User: The target is a bacterial DUF4468 domain-containing protein, or possibly one domain of it: MKGIFIVFLCLMGTSAYSYAAPSELVIDSKVKPKSYERYIRAVHKEIPASKNIKLTRFAIIEGMLNTKGIAWVFEGDGDGYILARFDYRGDTNVMRIEYDDKFVQLKYHAALGDYICENNLDDICYKNSRGYYNYIKNLRNSIKRELAKG
The starting design is a 93-residue minibinder: PPPSPEGLSVDEAAETFVEWLVESFDSRSAEELAEVLSAYARVFKRRGRDALIEFFDSVLVLIFPAATHLGVKFPPEKLRAVMARARERELDS

Folding the sequences together gives this model.
């Protein structure tokens, strides 16, 4: 009889599990490494998106396929986000690509090996590694190109 | 030729197409593969632009695990060409 009481918790807990909607990027200048602010913006700065949210989602997924070099793999999704996985030489980076009717934003989700974030503040990754940011920048640029197609 | 997508949901049709794509990718040109994808897409295009977008989305989402699960490689240039041709024909026109 009570096999559904766990469902009650899901129905009653309507709280904002943070689907982590895109938001204005804020960089804390006191968080190390301080010299990488330009790289942090090049990855984490929000991108204007289509008002048609389905078209924005499709642009993200096409952007993953069309990324220069190694394509990013679909790892999963939820309401308002897609998880994209990048594997290279035994190291793994998973980005959470958040979107709404205004913006797309790439956020840190998980990693193994060399891509583990040194300082993670609200899923904005501060890391002393140009290579880390350059791979994600390729993904970001591909998504921007797909969004421009309309 | 793949089965008709008539009467299938978006997800069922995407799965059917991807299963056929896995078997047919190496033996057919990007143009031939795109024509089949376009024919599938037109079934959902009749339901509206959003249904068409959902179909293309589902196809792409399924390609990633199909490659891993079945040990099949999709050279990215050919796969990109297939998707681009079908998108241009059915979504962008």
């Amino acid at each position: 009889m009570k096999g559904i009481f766990i469902v009650f918790l899901c129905l009653m807990g309507t709280s904002a599990y943070s689907y982590a909607a895109p938001s204005e990027l804020v960089i804390d200048s006191k968080v190390k490494p301080k010299s990488y602010e330009r790289y942090i913006r090049a990855v984490h700065k929000e991108i204007p998106a289509s008002k048609n949210i389905k078209l924005t989602r499709f642009a993200i997924i096409e952007g993953m396929l069309n990324t220069k070099g190694i394509a990013w793999v679909f790892e999963g999704d939820g309401d308002g986000y897609i998880l994209a996985r990048f594997d290279y030489r035994g190291d793994t980076n998973v980005m959470r690509i958040e979107y709404d009717d205004k913006f797309v934003q790439l956020k840190y989700h998980a990693a193994l090996g060399d891509y583990i974030c040194e300082n993670n503040l609200d899923d904005i990754c501060y890391k002393n590694s140009r290579g880390y940011y350059n791979y994600i920048k390729n993904l970001r640029n591909s998504i921007k190109r797909e969004l421009a197609k309309g | 030729p793949p089965p008709s997508p008539e009467g299938l949901s978006v997800d069922e049709a995407a799965e059917t197409f991807v299963e056929w794509l896995v078997e047919s990718f190496d033996s057919r040109s990007a143009e031939e593969l795109a024509e089949v994808l376009s024919a599938y897409a037109r079934v959902f295009k009749r339901r509206g632009r959003d249904a068409l977008i959902e179909f293309f989305d589902s196809v792409l989402v399924l390609i990633f695990p199909a490659a891993t699960h079945l040990g099949v490689k999709f050279p990215p240039e050919k796969l990109r060409a297939v998707m681009a041709r079908a998108r241009e024909r059915e979504l962008d026109s």
How does it sit on the target?

Advisor: It lays its third and fourth helices against the target helix that includes K54, R57, F58, I61, E62 and L65. Binder I53, F56, L60 and L91 gather around target F58, while binder V61 and F64 reach F74 on a target strand. Acidic binder residues meet the target's K54 and R57, and the binder's R80 and R87 add polar contacts from helix 4. All structures and verdicts on binding here come from computation, and none is measured.

User: What happens with F56→I + L60→W + R87→Y in the binder?

Advisor: The calculation strongly disfavors this candidate and finds no reliable pose. All three original residues touch target F58, and R87 also forms salt bridges with target E62 and E146. Tyrosine lacks that charge and tryptophan may crowd the site, but the effects cannot be separated.

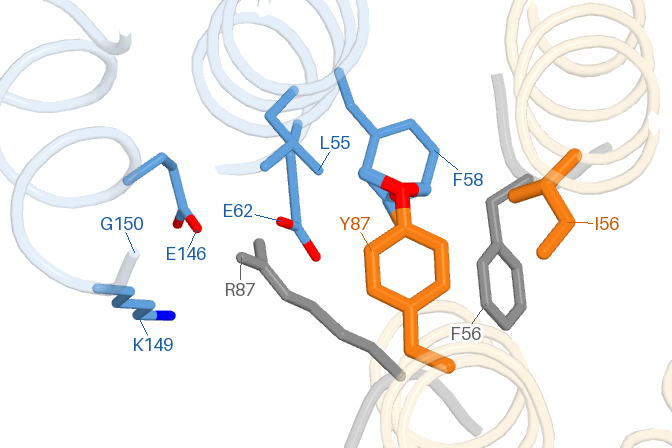
R87→Y and F56→I near target F58, E62 and E146, with old side chains gray, new ones orange and target residues blue. Each close-up shows one of several predicted models, with close polar atoms joined by dashes; the text counts only contacts that most of the models share.

User: And E54→Q + L79→F + R80→S?

Advisor: This is also heavily disfavored, with no dependable placement. In the starting design, E54 pairs with target K54, L79 rests on target L65, and R80 hydrogen-bonds to the backbone of target L65 and T67. Glutamine is uncharged, phenylalanine is bulkier and serine has little reach, so any of them could contribute.

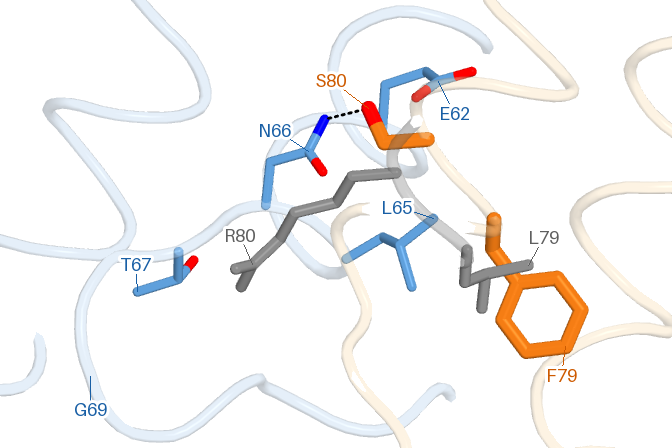
R80→S and L79→F beside target L65, N66 and T67.

User: How does E54→R + F64→W + L79→Y fare?

Advisor: It is disfavored by a wide margin, and its pose is uncertain. Arginine would put a positive charge opposite target K54. The other replacements enlarge hydrophobic residues and add polar groups, where binder F64 meets target V73 and F74 and binder L79 meets target L65.

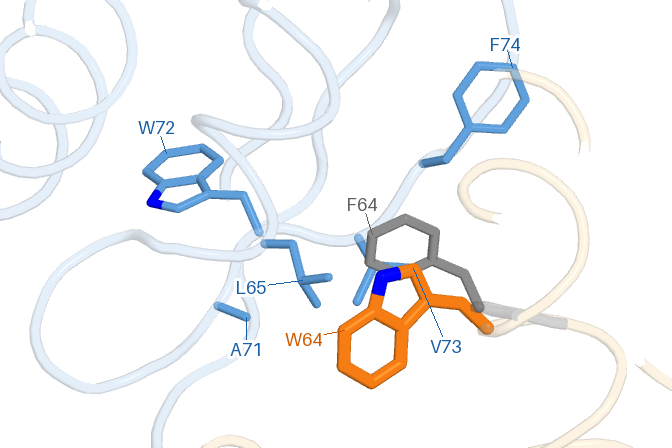
F64→W near target W72, V73 and F74.

User: What about A39→S + F44→M + F56→L?

Advisor: The calculation favors it, so it becomes the working design. Binder positions 39 and 44, in helix 2, make no lasting target contact before or after. Leucine at 56 keeps the contact with target F58, while binder L60 loses its own. The contacts do not explain the gain, and no single replacement can be credited.

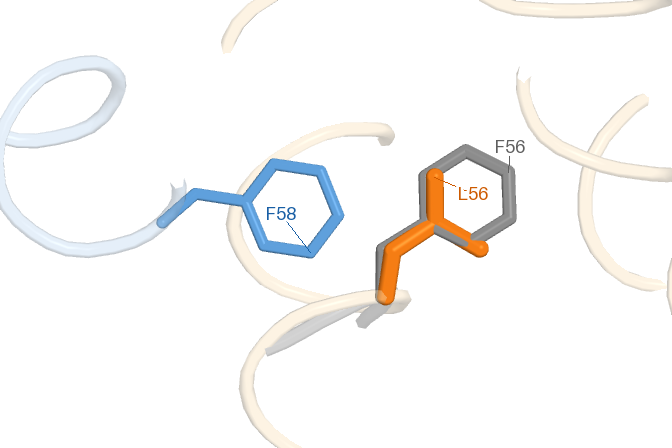
F56→L beside target F58.

User: On that working design, what does I53→D do?

Advisor: It is strongly disfavored, leaving no credible pose. Binder I53 lies against target K54, L55 and F58. Although aspartate might seem a match for the lysine, the likely cost is losing a hydrophobic side chain and pressing a charge against the leucine and phenylalanine.

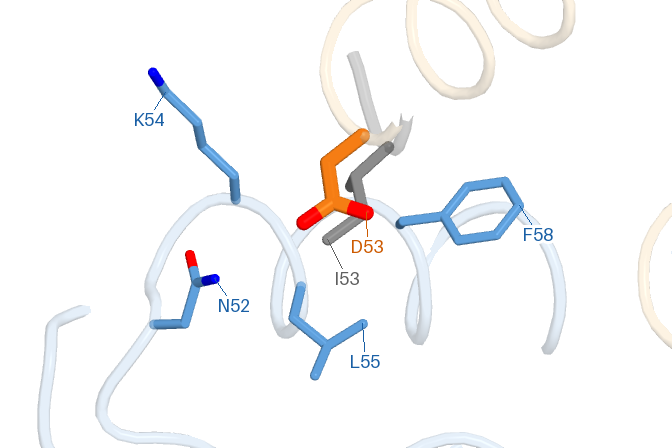
I53→D laid onto the earlier design's pose, near target K54, L55 and F58.

User: And V43→A + D57→E + F64→Q?

Advisor: This candidate is disfavored by the calculation. Binder position 43 stays off the interface. Glutamate at 57 preserves the salt bridge with target R57 and also reaches target I61. Glutamine at 64 keeps target V73 but loses F74, and binder D50 drops its hydrogen bond to target N52. The lost aromatic contact is a plausible cause, though it is not isolated.

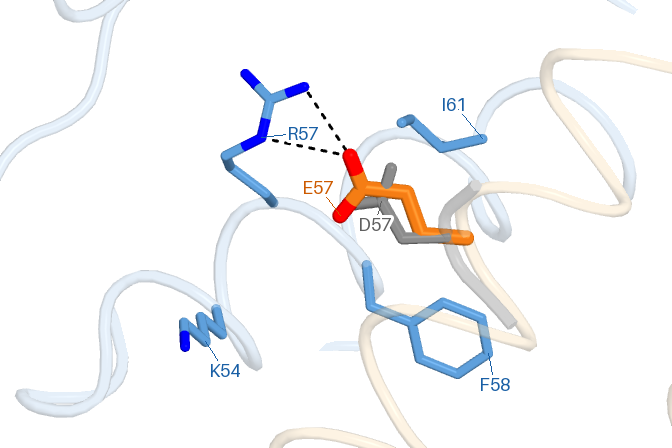
D57→E near target R57, F58 and I61.

User: What does E54→R do by itself?

Advisor: The calculation disfavors it. The binder's glutamate lies along target K54 and forms a salt bridge with it, whereas the arginine finds no consistent partner. Like charges probably keep the two side chains apart, suggesting that this position suits an acid.

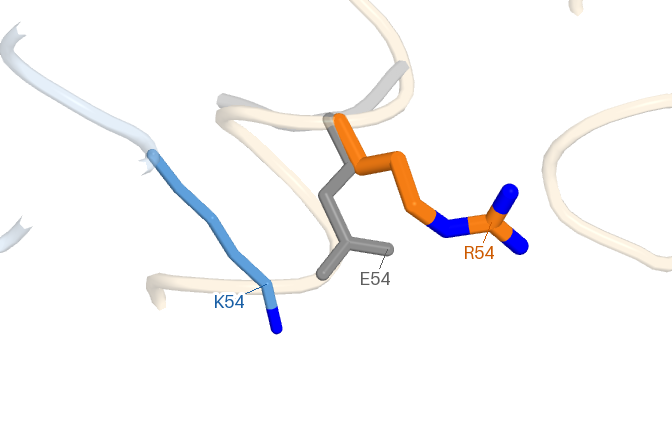
E54→R beside target K54.

User: How about L56→S + F64→I + R87→D?

Advisor: These are sharply disfavored together, and no trustworthy pose emerges. Serine offers target F58 little hydrophobic surface, and isoleucine removes the ring that meets target V73 and F74. Aspartate would face target E62 and E146 with a like charge, where arginine attracts them. Each is a possible liability.

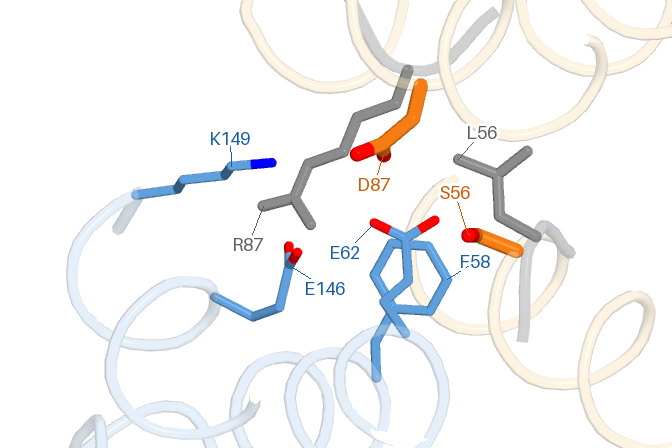
R87→D and L56→S laid onto the earlier design's pose, near target F58, E62 and E146.

User: And I53→H + E54→D + R80→Q?

Advisor: Again the candidate is strongly disfavored and cannot be placed with confidence. Histidine brings a polar ring to the patch at target L55 and F58. Aspartate keeps the charge facing target K54 but is shorter, and glutamine may not reproduce arginine's hydrogen bonds to the target backbone.

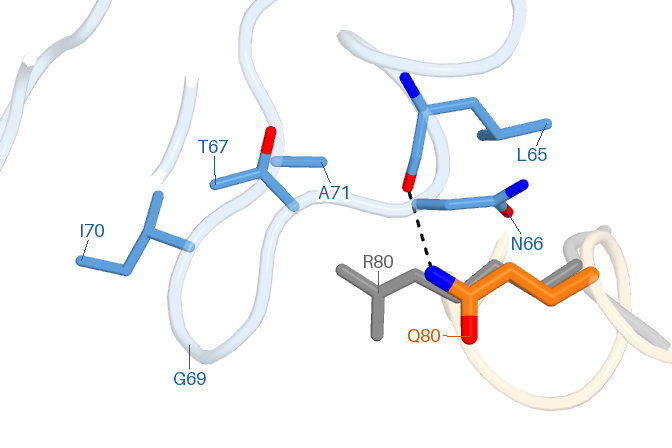
R80→Q near target L65, N66 and T67.

User: What is the verdict on D50→W?

Advisor: The calculation is essentially indifferent, so the working design stays. Aspartate hydrogen-bonds to target N52 and touches K54. Tryptophan gives up that bond but lies across target N52, K54 and L55, while binder I53 loses contact with K54. The gains and losses appear to cancel.

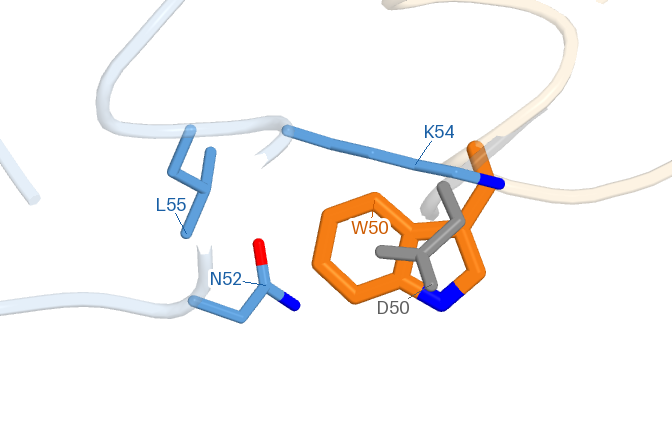
D50→W against target N52, K54 and L55.

User: What about D57→P + L60→Y + R87→H?

Advisor: It is heavily disfavored. Proline touches target F58 and I61 but gives up the salt bridge with R57, and may strain binder helix 3. Tyrosine keeps target I61, trades E62 for L65, and hydrogen-bonds to the W72 backbone. Histidine hydrogen-bonds to target E62 but loses arginine's salt bridges, and binder L79 comes off target L65. The new contacts seemingly cannot repay these losses.

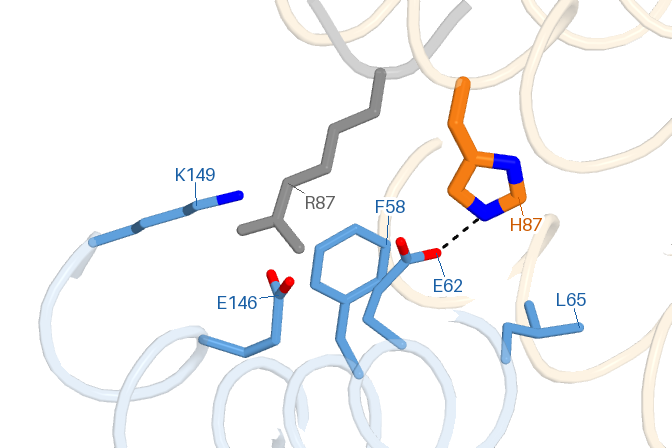
R87→H near target E62, E146 and K149.

User: And S58→A + A67→Q + A81→E?

Advisor: This set is favored by the calculation and is carried into the working design. None of these binder positions holds a contact with the target, before or after, so the interface offers no explanation. Alanine suits helices better than serine does, and an effect on the binder's own fold is possible.

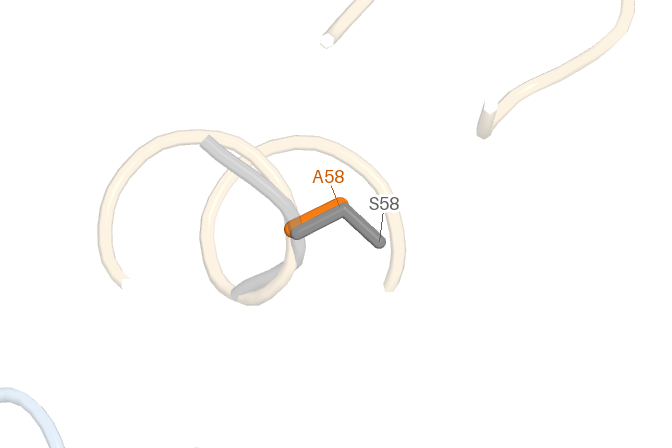
S58→A, with no target residue close enough to be drawn.

User: From there, how does L56→F + V61→L + L79→K do?

Advisor: The calculation strongly disfavors it and settles on no clear pose. Phenylalanine at 56 contacts target F58 in the starting design, so it can be accommodated there. Suspicion falls more on the larger leucine beside target F74, or on lysine's charge against target L65, but neither is examined alone.

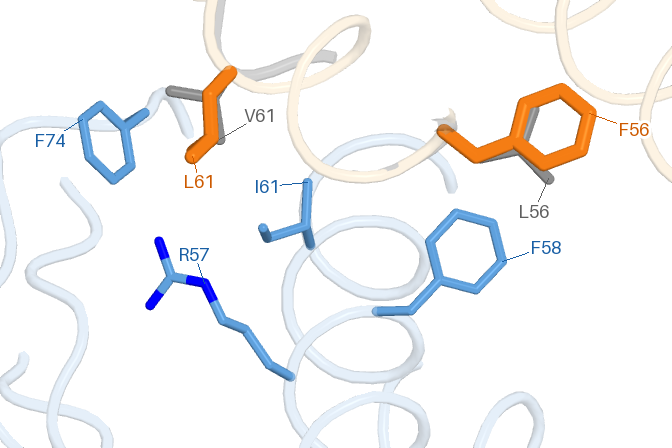
V61→L and L56→F near target F58, I61 and F74.

User: And D57→N + V61→Y + R80→K?

Advisor: This is disfavored by a large margin, with the binder's placement in doubt. Asparagine cannot keep the salt bridge with target R57, and tyrosine is far larger than the valine touching target F74. Lysine retains the charge at 80 but lacks arginine's broad hydrogen-bonding group for the target backbone.

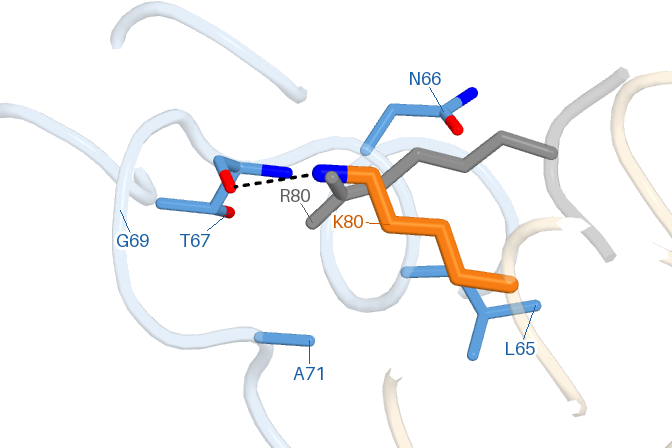
R80→K near target L65, N66 and T67.

User: What comes of R49→Y + F64→T + L79→M?

Advisor: It is strongly disfavored and yields no convincing pose. Binder R49 only grazes target N52, L55 and G150, and methionine keeps the position facing target L65 hydrophobic. Threonine would cover much less of target V73 and F74 than phenylalanine does, making it a reasonable but unproven suspect.

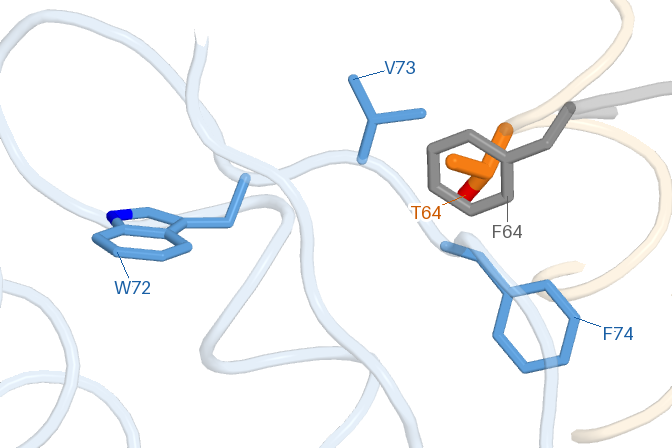
F64→T near target V73 and F74.

User: And R80→D alone?

Advisor: The calculation sharply disfavors it, and no reliable pose remains. Binder R80 lies against target L65 and N66 and hydrogen-bonds to the backbone of L65 and T67, where the target helix runs into a loop. Backbone carbonyls at a helix end welcome a long, positive hydrogen-bond donor, which may explain why aspartate fares poorly, as do the combinations containing serine, glutamine or lysine here.

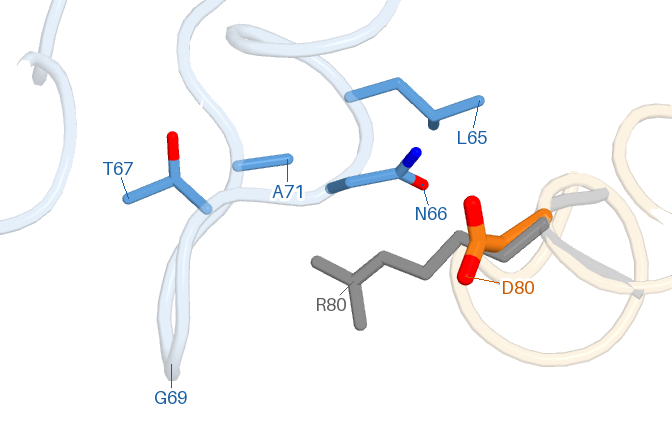
R80→D laid onto the earlier design's pose, near target L65, N66 and T67.

User: What does P65→L do?

Advisor: It is strongly favored by the calculation and joins the working design. The proline, in binder helix 3, has no persistent target contact, whereas leucine rests on target F74. Binder F64 now also reaches target I61 and M64, and binder M83 meets target L65, although binder R87 leaves target F58. Leucine adds hydrophobic surface, and removing the proline probably lets the helix seat more closely.

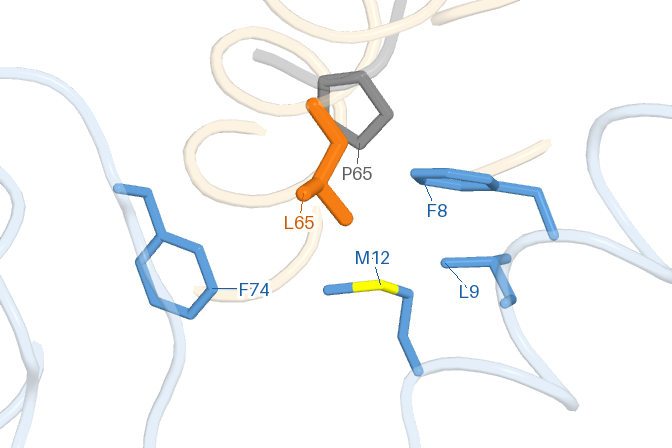
P65→L, with the old binder laid onto the new pose, near target F8, L9, M12 and F74.

User: Which design comes out best overall?

Advisor: The one carrying A39→S + F44→M + F56→L + S58→A + P65→L + A67→Q + A81→E. The calculation strongly favors it over the start and predicts its interface with confidence.
Its sequence is: PPPSPEGLSVDEAAETFVEWLVESFDSRSAEELAEVLSSYARVMKRRGRDALIEFLDAVLVLIFLAQTHLGVKFPPEKLREVMARARERELDS

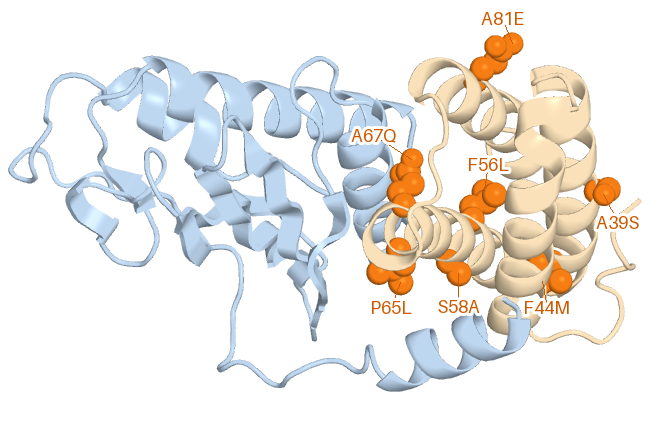
The final complex, with the target pale blue, the binder pale orange and side chains that differ from the start as orange spheres.

User: So what does this target want from a binder?

Advisor: The predictions favor a hydrophobic face running along the target helix and onto the strand. Binder I53 covers target K54 and L55, L56 and L91 meet target F58, and L60 lies on target I61, E62 and L65. Binder V61, F64 and L65 surround target F74, with leucine clearly preferred to proline at 65. Binder L79 and M83 close over target L65.

Around that face, they favor complementary charges: acids at binder 54 and 57 for target K54 and R57, arginine at 87 for target E62 and E146, and arginine at 80 for the backbone at the end of the target helix. Binder position 50 is more forgiving, accepting aspartate or tryptophan.

Single replacements argue against aspartate at 53 or 80 and arginine at 54. The predictions also discourage replacing F64 or R87, or enlarging L60 or V61, though that advice is less certain because those changes appear only in combination.